Scientist: An isoleucine sits where a loop meets a helix at this site on our target, a C_GCAxxG_C_C family protein.

The target sequence is: MRTNEAKNKARIYFGSGYNCAESVLLAIAEDVLKVKHDLIPKIATGFGGGISRQGCICGAVSGAIMGLGLKYGRSSPEELRARTYNRVEEFLRQFRGKHGSLICKELCGCDLSTIEGIRKFRDENVHAEKCTSFVSTAVKIFTILINEIPSEKNSTPIAYEENVRKQDREPKK

The starting design, an 80-residue minibinder, is: GKYSRPEMKQLIDDVVDYIGQEEHLSPAAVQKAQRDLMDAYDRLVVRRAAQGDDDPEEEARQLDEEVKQVIGAAVDAKAQ

Predicted structure:
């Protein structure tokens, strides 16, 4: 129920003129987390068009990562990174699994840093035909992640990769 | 090179219209940006012909830079 409502809000924001990063962060913050702040969605603006139309990381992905920061992020260096990093890694895995890429120009098939790419984006209606789906997916994955791993699984924190690699995954050669 | 002049004009007009809507530019500001970009393209074509240079990718990159400069000026003028 909250997942469908938040996806719908993000699509409405996106259709009303917010960019993909702003739309995802705004829906996550206000409609999922119930957080209002003057910096939201301002901190997301520069991530539109794969970071200022440069075709880099998809803005919907960036918006969701900022949303994960709102819930799991650190306020000081004494706090653990691992909660945030582990959820970001899983978000990226699920998003890439669904759409095949994290990169705006690959997902869209257009290079928004070029006049030709902007024209193609407009002419093929990529905003509605593709980017709306990326926005919806990002919010959906976010809501799955915040509900999927409750506190009862925190008996052994997942350490940053350096510690895990030394113990579990890559024995020294 | 890659486009005839009428094709380039249509490309410039379409992209400036699109960005102008996103930036809330007035119709007059859009028309000025379209003219300035077309003028910049015309100068680029003359310069490259004089150099004997027919590299459509370099032409496109140079035009992309002019788009940034012209749109930036239009946005700066609105913001005052």
């Amino acid at each position: 129920m909250r997942t469908n409502e938040a996806k719908n809000k993000a699509r409405i924001y996106f259709g009303s003129g917010y960019n993909c990063a702003e739309s995802v962060l705004l829906a996550i913050a206000e409609d999922v987390l119930k957080v209002k702040h003057d910096l939201i969605p301002k901190i997301a603006t520069g991530f539109g068009g794969g970071i200022s139309r440069q075709g880099c990381i998809c803005g919907a992905v960036s918006g969701a990562i900022m949303g994960l920061g709102l819930k799991y992020g650190r306020s000081s260096p004494e706090e653990l990174r691992a909660r945030t990093y582990n959820r970001v890694e899983e978000f990226l895995r699920q998003f890439r699994g669904k759409h095949g890429s994290l990169i705006c120009k690959e997902l869209c098939g257009c290079d928004l840093s070029t006049i030709e790419g902007i024209r193609k984006f407009r002419d093929e209606n990529v905003h509605a035909e593709k980017c709306t789906s990326f926005v919806s997916t990002a919010v959906k994955i976010f809501t799955i992640l915040i509900n999927e791993i409750p506190s009862e699984k925190n008996s052994t924190p997942i350490a940053y990769e350096e510690n895990v690699r030394k113990q579990d995954r890559e024995p020294k050669k | 090179g890659k486009y005839s002049r009428p094709e380039m004009k249509q490309l410039i007009d379409d992209v400036v219209d699109y960005i102008g809507q996103e930036e809330h530019l007035s119709p007059a500001a859009v028309q000025k940006a379209q003219r300035d970009l077309m003028d910049a393209y015309d100068r680029l074509v003359v310069r490259r012909a004089a150099q004997g240079d027919d590299d459509p990718e370099e032409e496109a990159r140079q035009l992309d830079e002019e788009v940034k400069q012209v749109i930036g000026a239009a946005v700066d003028a609105k913001a005052q």

What surrounds that isoleucine?

Colleague: It is the target's Ile115, flanked by Thr114 in the loop and by Glu116, Ile118, Arg119, Phe121 and Arg122 along the helix. The binder meets them mainly with its first and third helices. Every structure here is computed, and every verdict on binding is a prediction from a modelled interface, not a measurement. Each mutant is built on the best design so far, the baseline.

Scientist: The binder's Tyr18, in helix 1, rests against target Ile118, Phe121 and Arg122. How does Tyr18Leu stack up against the baseline?

Colleague: Behind it in predicted binding. Leucine only grazes Ile118 and Arg122, probably because it lacks the ring's reach and broad face.

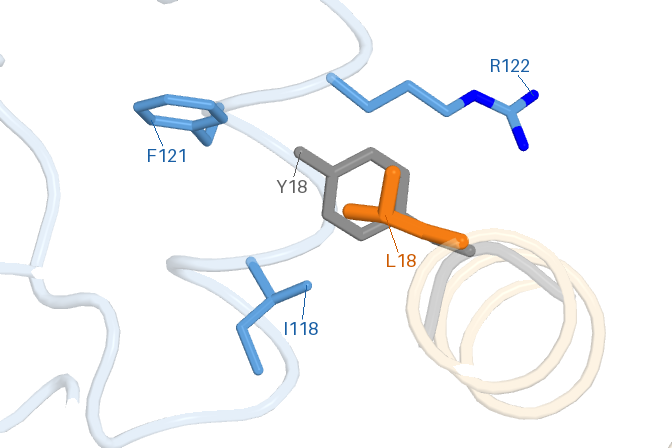
Tyr18Leu, with the old side chain in gray, the new one in orange, and target Ile118, Phe121 and Arg122 in blue. Here and below, any dashes link polar atoms that lie close in one sampled model; a bond that most other predictions lack is treated as absent in the text.

Scientist: Glu23, in binder helix 1, just brushes target Arg53. Is Glu23Tyr affinity-enhancing, affinity-reducing or neutral?

Colleague: Affinity-reducing, as modelled. Tyrosine makes equally little contact, and binder Asp14 stops packing against target Arg119. Removing a negative charge near Arg53 may contribute.

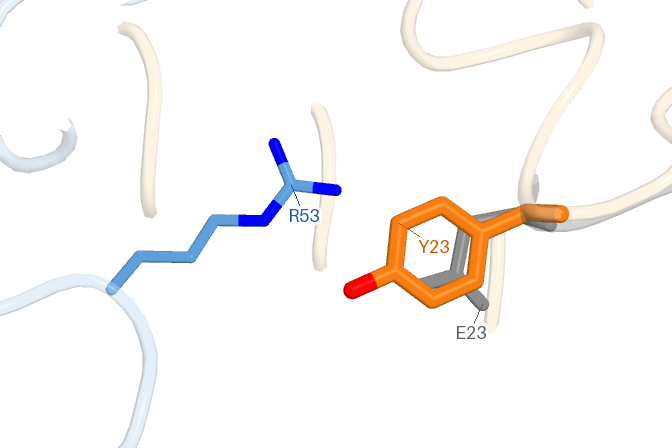
Glu23Tyr beside target Arg53.

Scientist: Asp64, in binder helix 3, lies against target Thr114 and hydrogen-bonds to the backbone of Ile115. With Asp64Ile, is binding tightened or loosened?

Colleague: Greatly loosened, by the prediction, and the binder cannot be placed reliably. An isoleucine side chain cannot make that hydrogen bond, which is a likely cause.

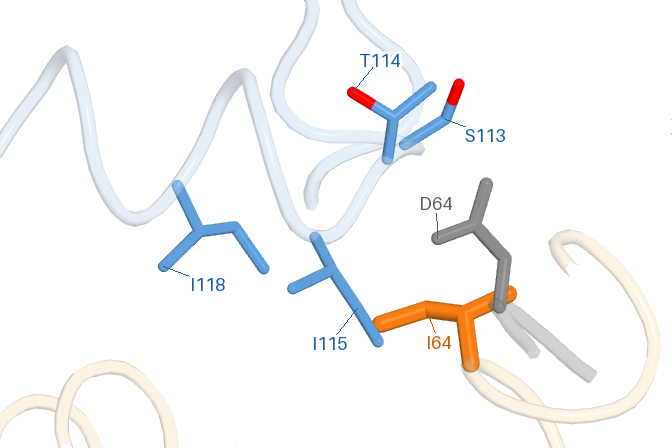
Asp64Ile with target Ser113, Thr114, Ile115 and Ile118.

Scientist: Its neighbor Leu63 only skims target Ile115. Does Leu63Val make the binder less sticky?

Colleague: No, it is predicted to be stickier, and becomes the baseline. Valine also just skims Ile115, so the contacts don't explain the gain.

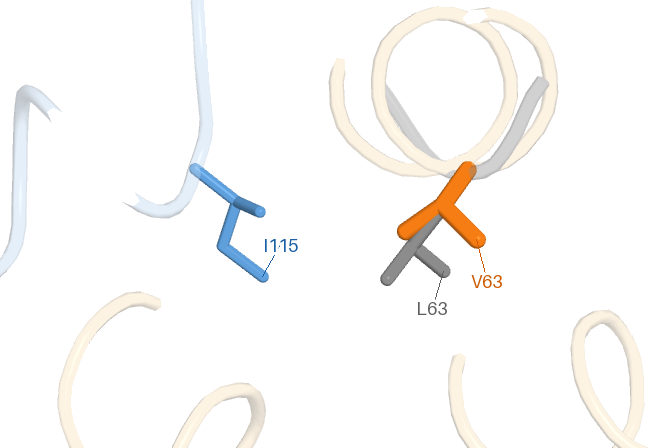
Leu63Val beside target Ile115.

Scientist: Ile12, in binder helix 1, has marginal contact with target Ile115. Which binds more tightly, Ile12Val or the baseline?

Colleague: Neither; they are computed to be about equivalent, so Ile12 stays. Valine's contact is marginal too, suggesting the missing carbon adds little.

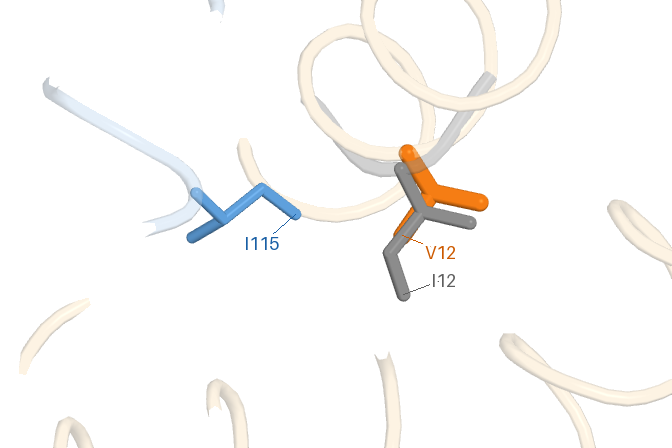
Ile12Val beside target Ile115.

Scientist: Further along that helix, Val15 nestles among target Ile115, Ile118 and Arg119. Where does Val15Tyr stand against the baseline?

Colleague: Behind it, by prediction. Tyrosine keeps both isoleucines but loses Arg119. Binder Asp14 also loses its packing there, though it gains a backbone hydrogen bond with target Arg122. The ring may be too bulky.

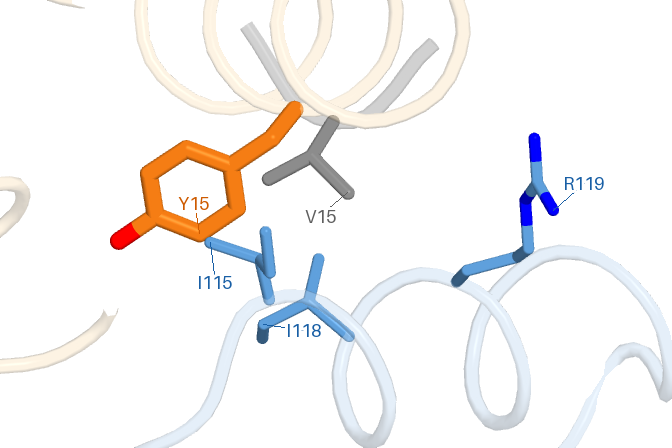
Val15Tyr among target Ile115, Ile118 and Arg119.

Scientist: How would you classify Val15Phe, replacing the same valine among those target residues?

Colleague: Strongly affinity-reducing in the model. Again the ring keeps the isoleucines, while both it and binder Asp14 lack packing against target Arg119. That points to bulk, more than tyrosine's hydroxyl, as the problem.

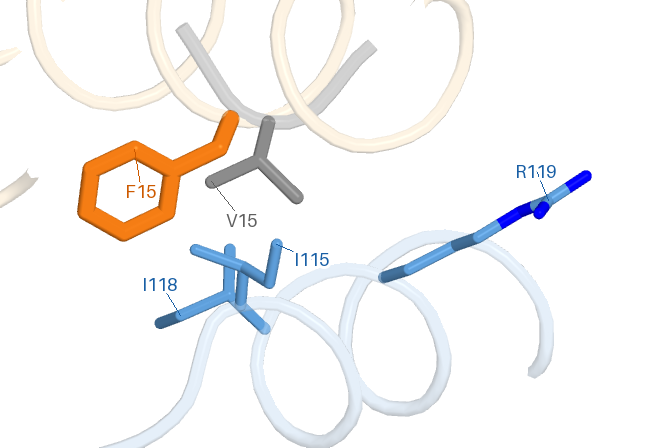
Val15Phe among target Ile115, Ile118 and Arg119.

Scientist: Val67, in binder helix 3, presses against target Ile115. Does Val67Ala tighten or loosen binding?

Colleague: It is predicted to tighten it, so it joins Leu63Val in the baseline. Alanine hardly reaches Ile115. Perhaps a smaller side chain lets that target residue settle better between the binder's helices.

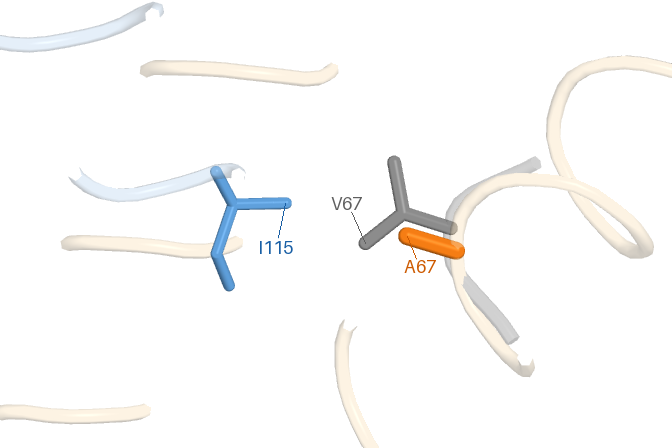
Val67Ala beside target Ile115.

Scientist: In this baseline, binder Tyr18 leans on target Ile118 and Arg122. Does Tyr18Trp make the binder less sticky?

Colleague: Yes, it is expected to be far less sticky. No trustworthy bound arrangement emerges, so I can only suspect that the double ring is too large.

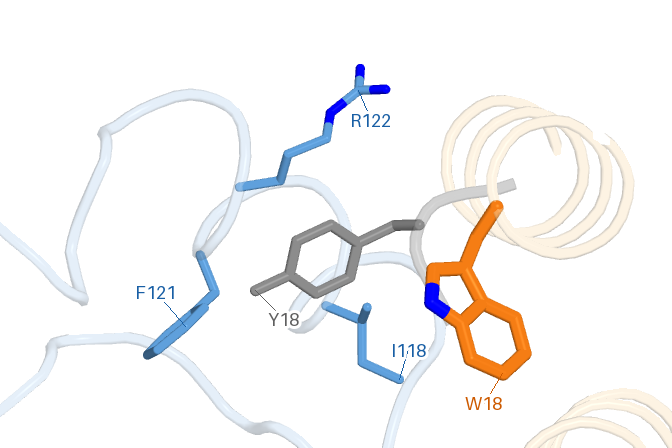
Tyr18Trp laid onto the earlier design's pose, with target Ile118, Phe121 and Arg122.

Scientist: Leu11, in binder helix 1, contacts target Ile115, Glu116 and Arg119. Compare Leu11Tyr with the baseline: which binds more tightly?

Colleague: The baseline, by a wide predicted margin. Yet tyrosine keeps those partners, and target Arg53 gains packing from binder Ile19 and a salt bridge from binder Glu23. The contacts don't account for the loss; the ring may simply fit poorly.

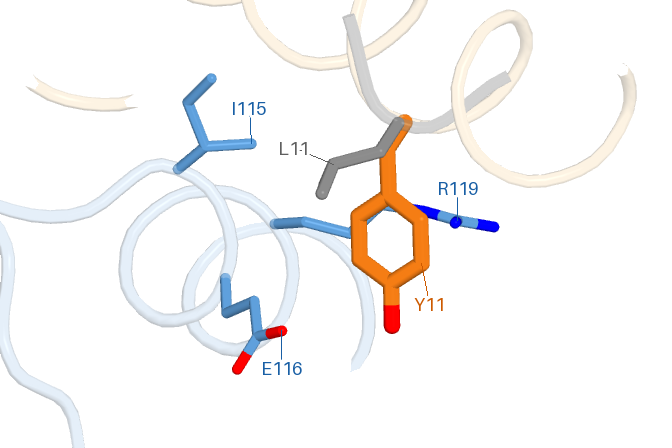
Leu11Tyr with target Ile115, Glu116 and Arg119.

Scientist: Tyr18Lys replaces the binder's ring lying on target Ile118 and Arg122. How does that mutant stack up?

Colleague: Far behind the baseline in predicted binding, with no dependable placement on the target. Lysine removes the aromatic face and would bring positive charge near Arg122, and either could hurt.

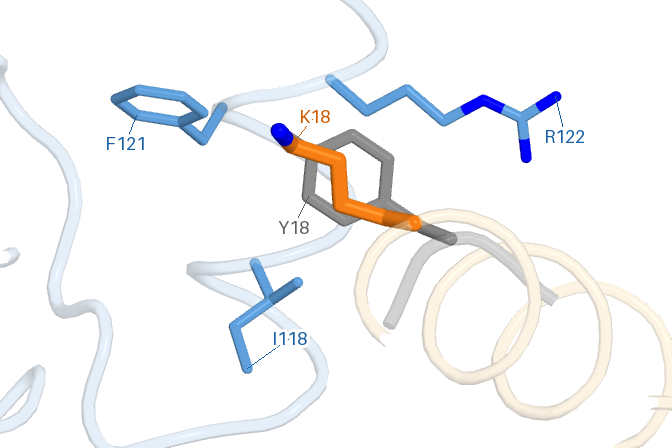
Tyr18Lys with target Ile118, Phe121 and Arg122.

Scientist: Asp17, in binder helix 1, has no consistent contact with the target. Does Asp17Glu enhance affinity, reduce it, or count as neutral?

Colleague: Neutral, as computed, so Asp17 stays. Glutamate keeps the charge and finds no lasting partner either, which probably explains it.

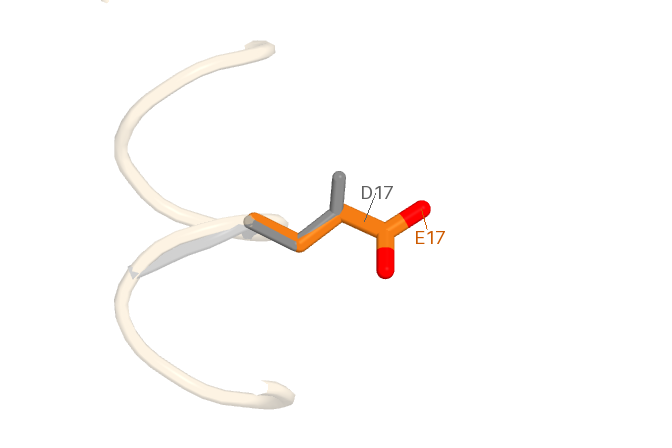
Asp17Glu, with no target residue close enough to be drawn.

Scientist: Ala60, in binder helix 3, also lacks a regular target partner. With Ala60Met, is binding tightened or loosened?

Colleague: Tightened, by the look of the model, and the mutation is carried forward. Methionine reaches target Ile115 and Glu116. Its long, flexible side chain probably covers surface that alanine leaves open.

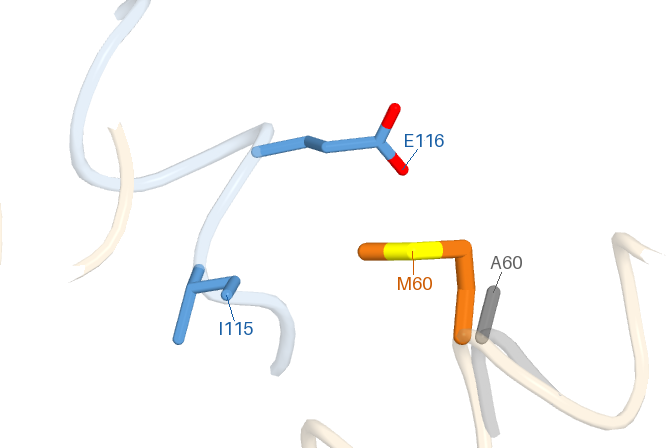
Ala60Met with target Ile115 and Glu116.

Scientist: Asp64Leu replaces the binder's aspartate that touches target Thr114 and bonds to the Ile115 backbone. Is the mutant less sticky?

Colleague: Yes, much less, according to the prediction. Leucine sits against Ile115 but loses the hydrogen bond and the Thr114 contact. Hydrophobic packing apparently cannot replace them.

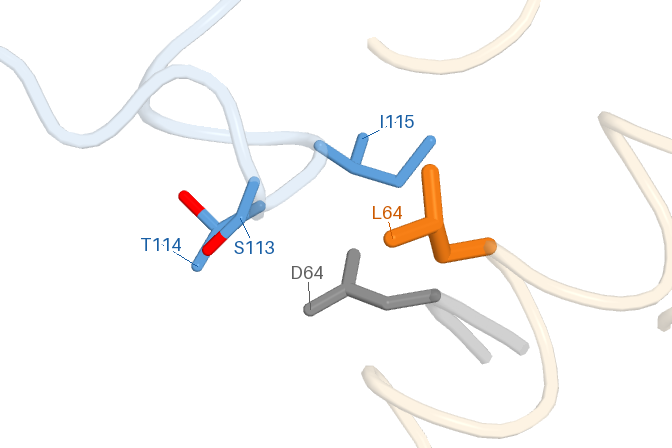
Asp64Leu with target Ser113, Thr114 and Ile115.

Scientist: Binder Tyr18 now lies against target Ile118, Phe121 and Arg122. Which holds the target more tightly, Tyr18Phe or the baseline?

Colleague: Neither; the predictions are about level, and tyrosine stays. Phenylalanine keeps the same partners. Taken with leucine, tryptophan and lysine, this suggests that a single aromatic ring matters and the hydroxyl is dispensable.

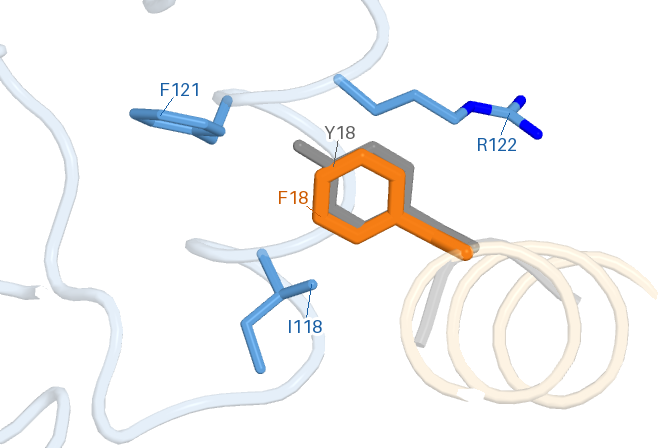
Tyr18Phe with target Ile118, Phe121 and Arg122.

Scientist: With Met60 in the binder, its Leu11 still meets target Ile115, Glu116 and Arg119. How does Leu11Tyr fare against this baseline?

Colleague: Far behind it, as modelled. This time tyrosine keeps Glu116 and Arg119 but loses Ile115. A large drop in both backgrounds suggests leucine's shape suits this spot better than the ring.

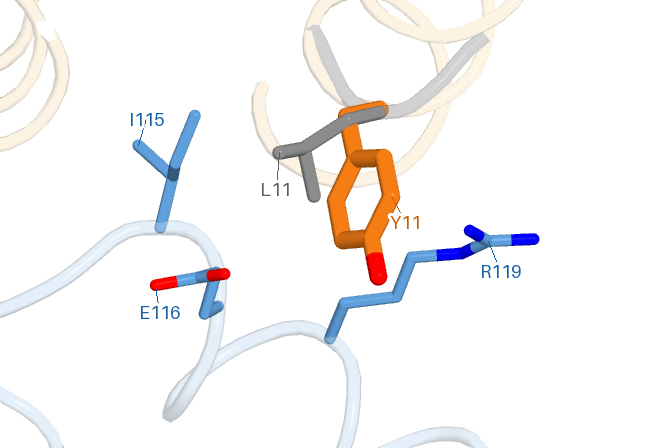
Leu11Tyr beside target Ile115, Glu116 and Arg119.

Scientist: Binder Ala67 scarcely reaches target Ile115. How would you classify Ala67Ile?

Colleague: Affinity-reducing, by prediction. The new isoleucine and binder Val63 both pack against target Ile115, but binder Met60 loses that contact, and binder Leu11 loses target Glu116. Since valine also trails alanine, bulk here probably disturbs the surrounding fit.

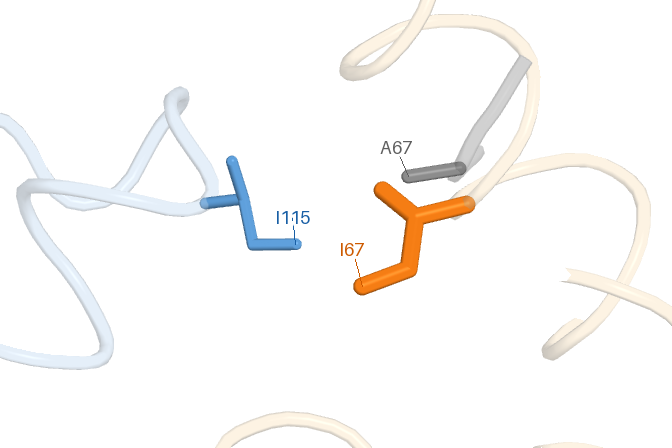
Ala67Ile beside target Ile115.

Scientist: Asp64His puts a polar ring where the binder's aspartate meets target Thr114 and the Ile115 backbone. Is binding tightened or loosened?

Colleague: Sharply loosened in the model. Histidine hydrogen-bonds to the backbone of target Ser113 instead and rests on Ser113 and Ile115, while binder Val63 also gains packing with Ile115. As with the other replacements, the likely cost is losing aspartate's particular backbone bond.

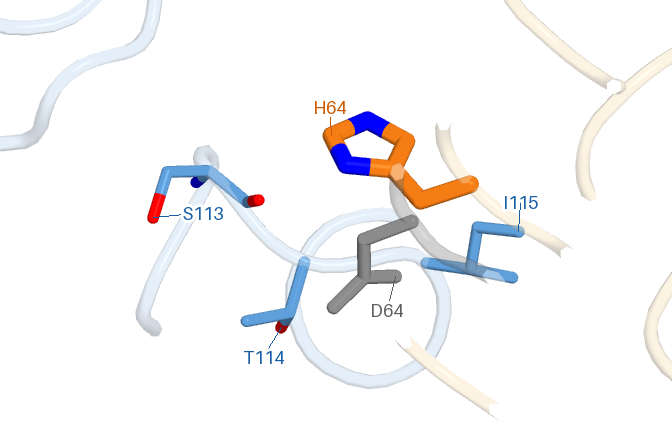
Asp64His with target Ser113, Thr114 and Ile115.

Scientist: Which design comes out best overall?

Colleague: Leu63Val/Val67Ala/Ala60Met, which has a confidently modelled interface and is predicted to bind far better than the start.

Its sequence is: GKYSRPEMKQLIDDVVDYIGQEEHLSPAAVQKAQRDLMDAYDRLVVRRAAQGDDDPEEEMRQVDEEAKQVIGAAVDAKAQ

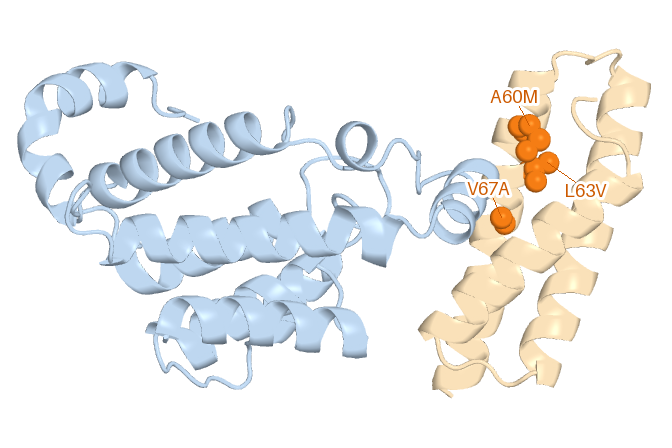
The whole final complex, with the target pale blue, the binder pale orange, and side chains that differ from the start as orange spheres.

Scientist: So what does this target want from a binder?

Colleague: The predictions favor a closely fitted hydrophobic surface around target Ile115 and Ile118. On the binder, that means leucine at 11, compact valine at 15, tyrosine or phenylalanine at 18, and methionine reaching in from 60. They also favor alanine at 67 and valine over leucine at 63, with aspartate at 64 to hydrogen-bond to the target's backbone.

Around that core, binder Lys2 and Tyr3 engage target Glu116, binder Asp14 pairs with target Arg119 and Arg122, binder Glu22 pairs with target Arg53, and binder Ile19 touches target Ile118, though no mutant tests those positions.

The predictions argue against tyrosine at binder position 11 or 23, aromatic rings at 15, leucine, lysine or tryptophan at 18, extra bulk at 67, and giving up Asp64, even when the replacement makes new contacts.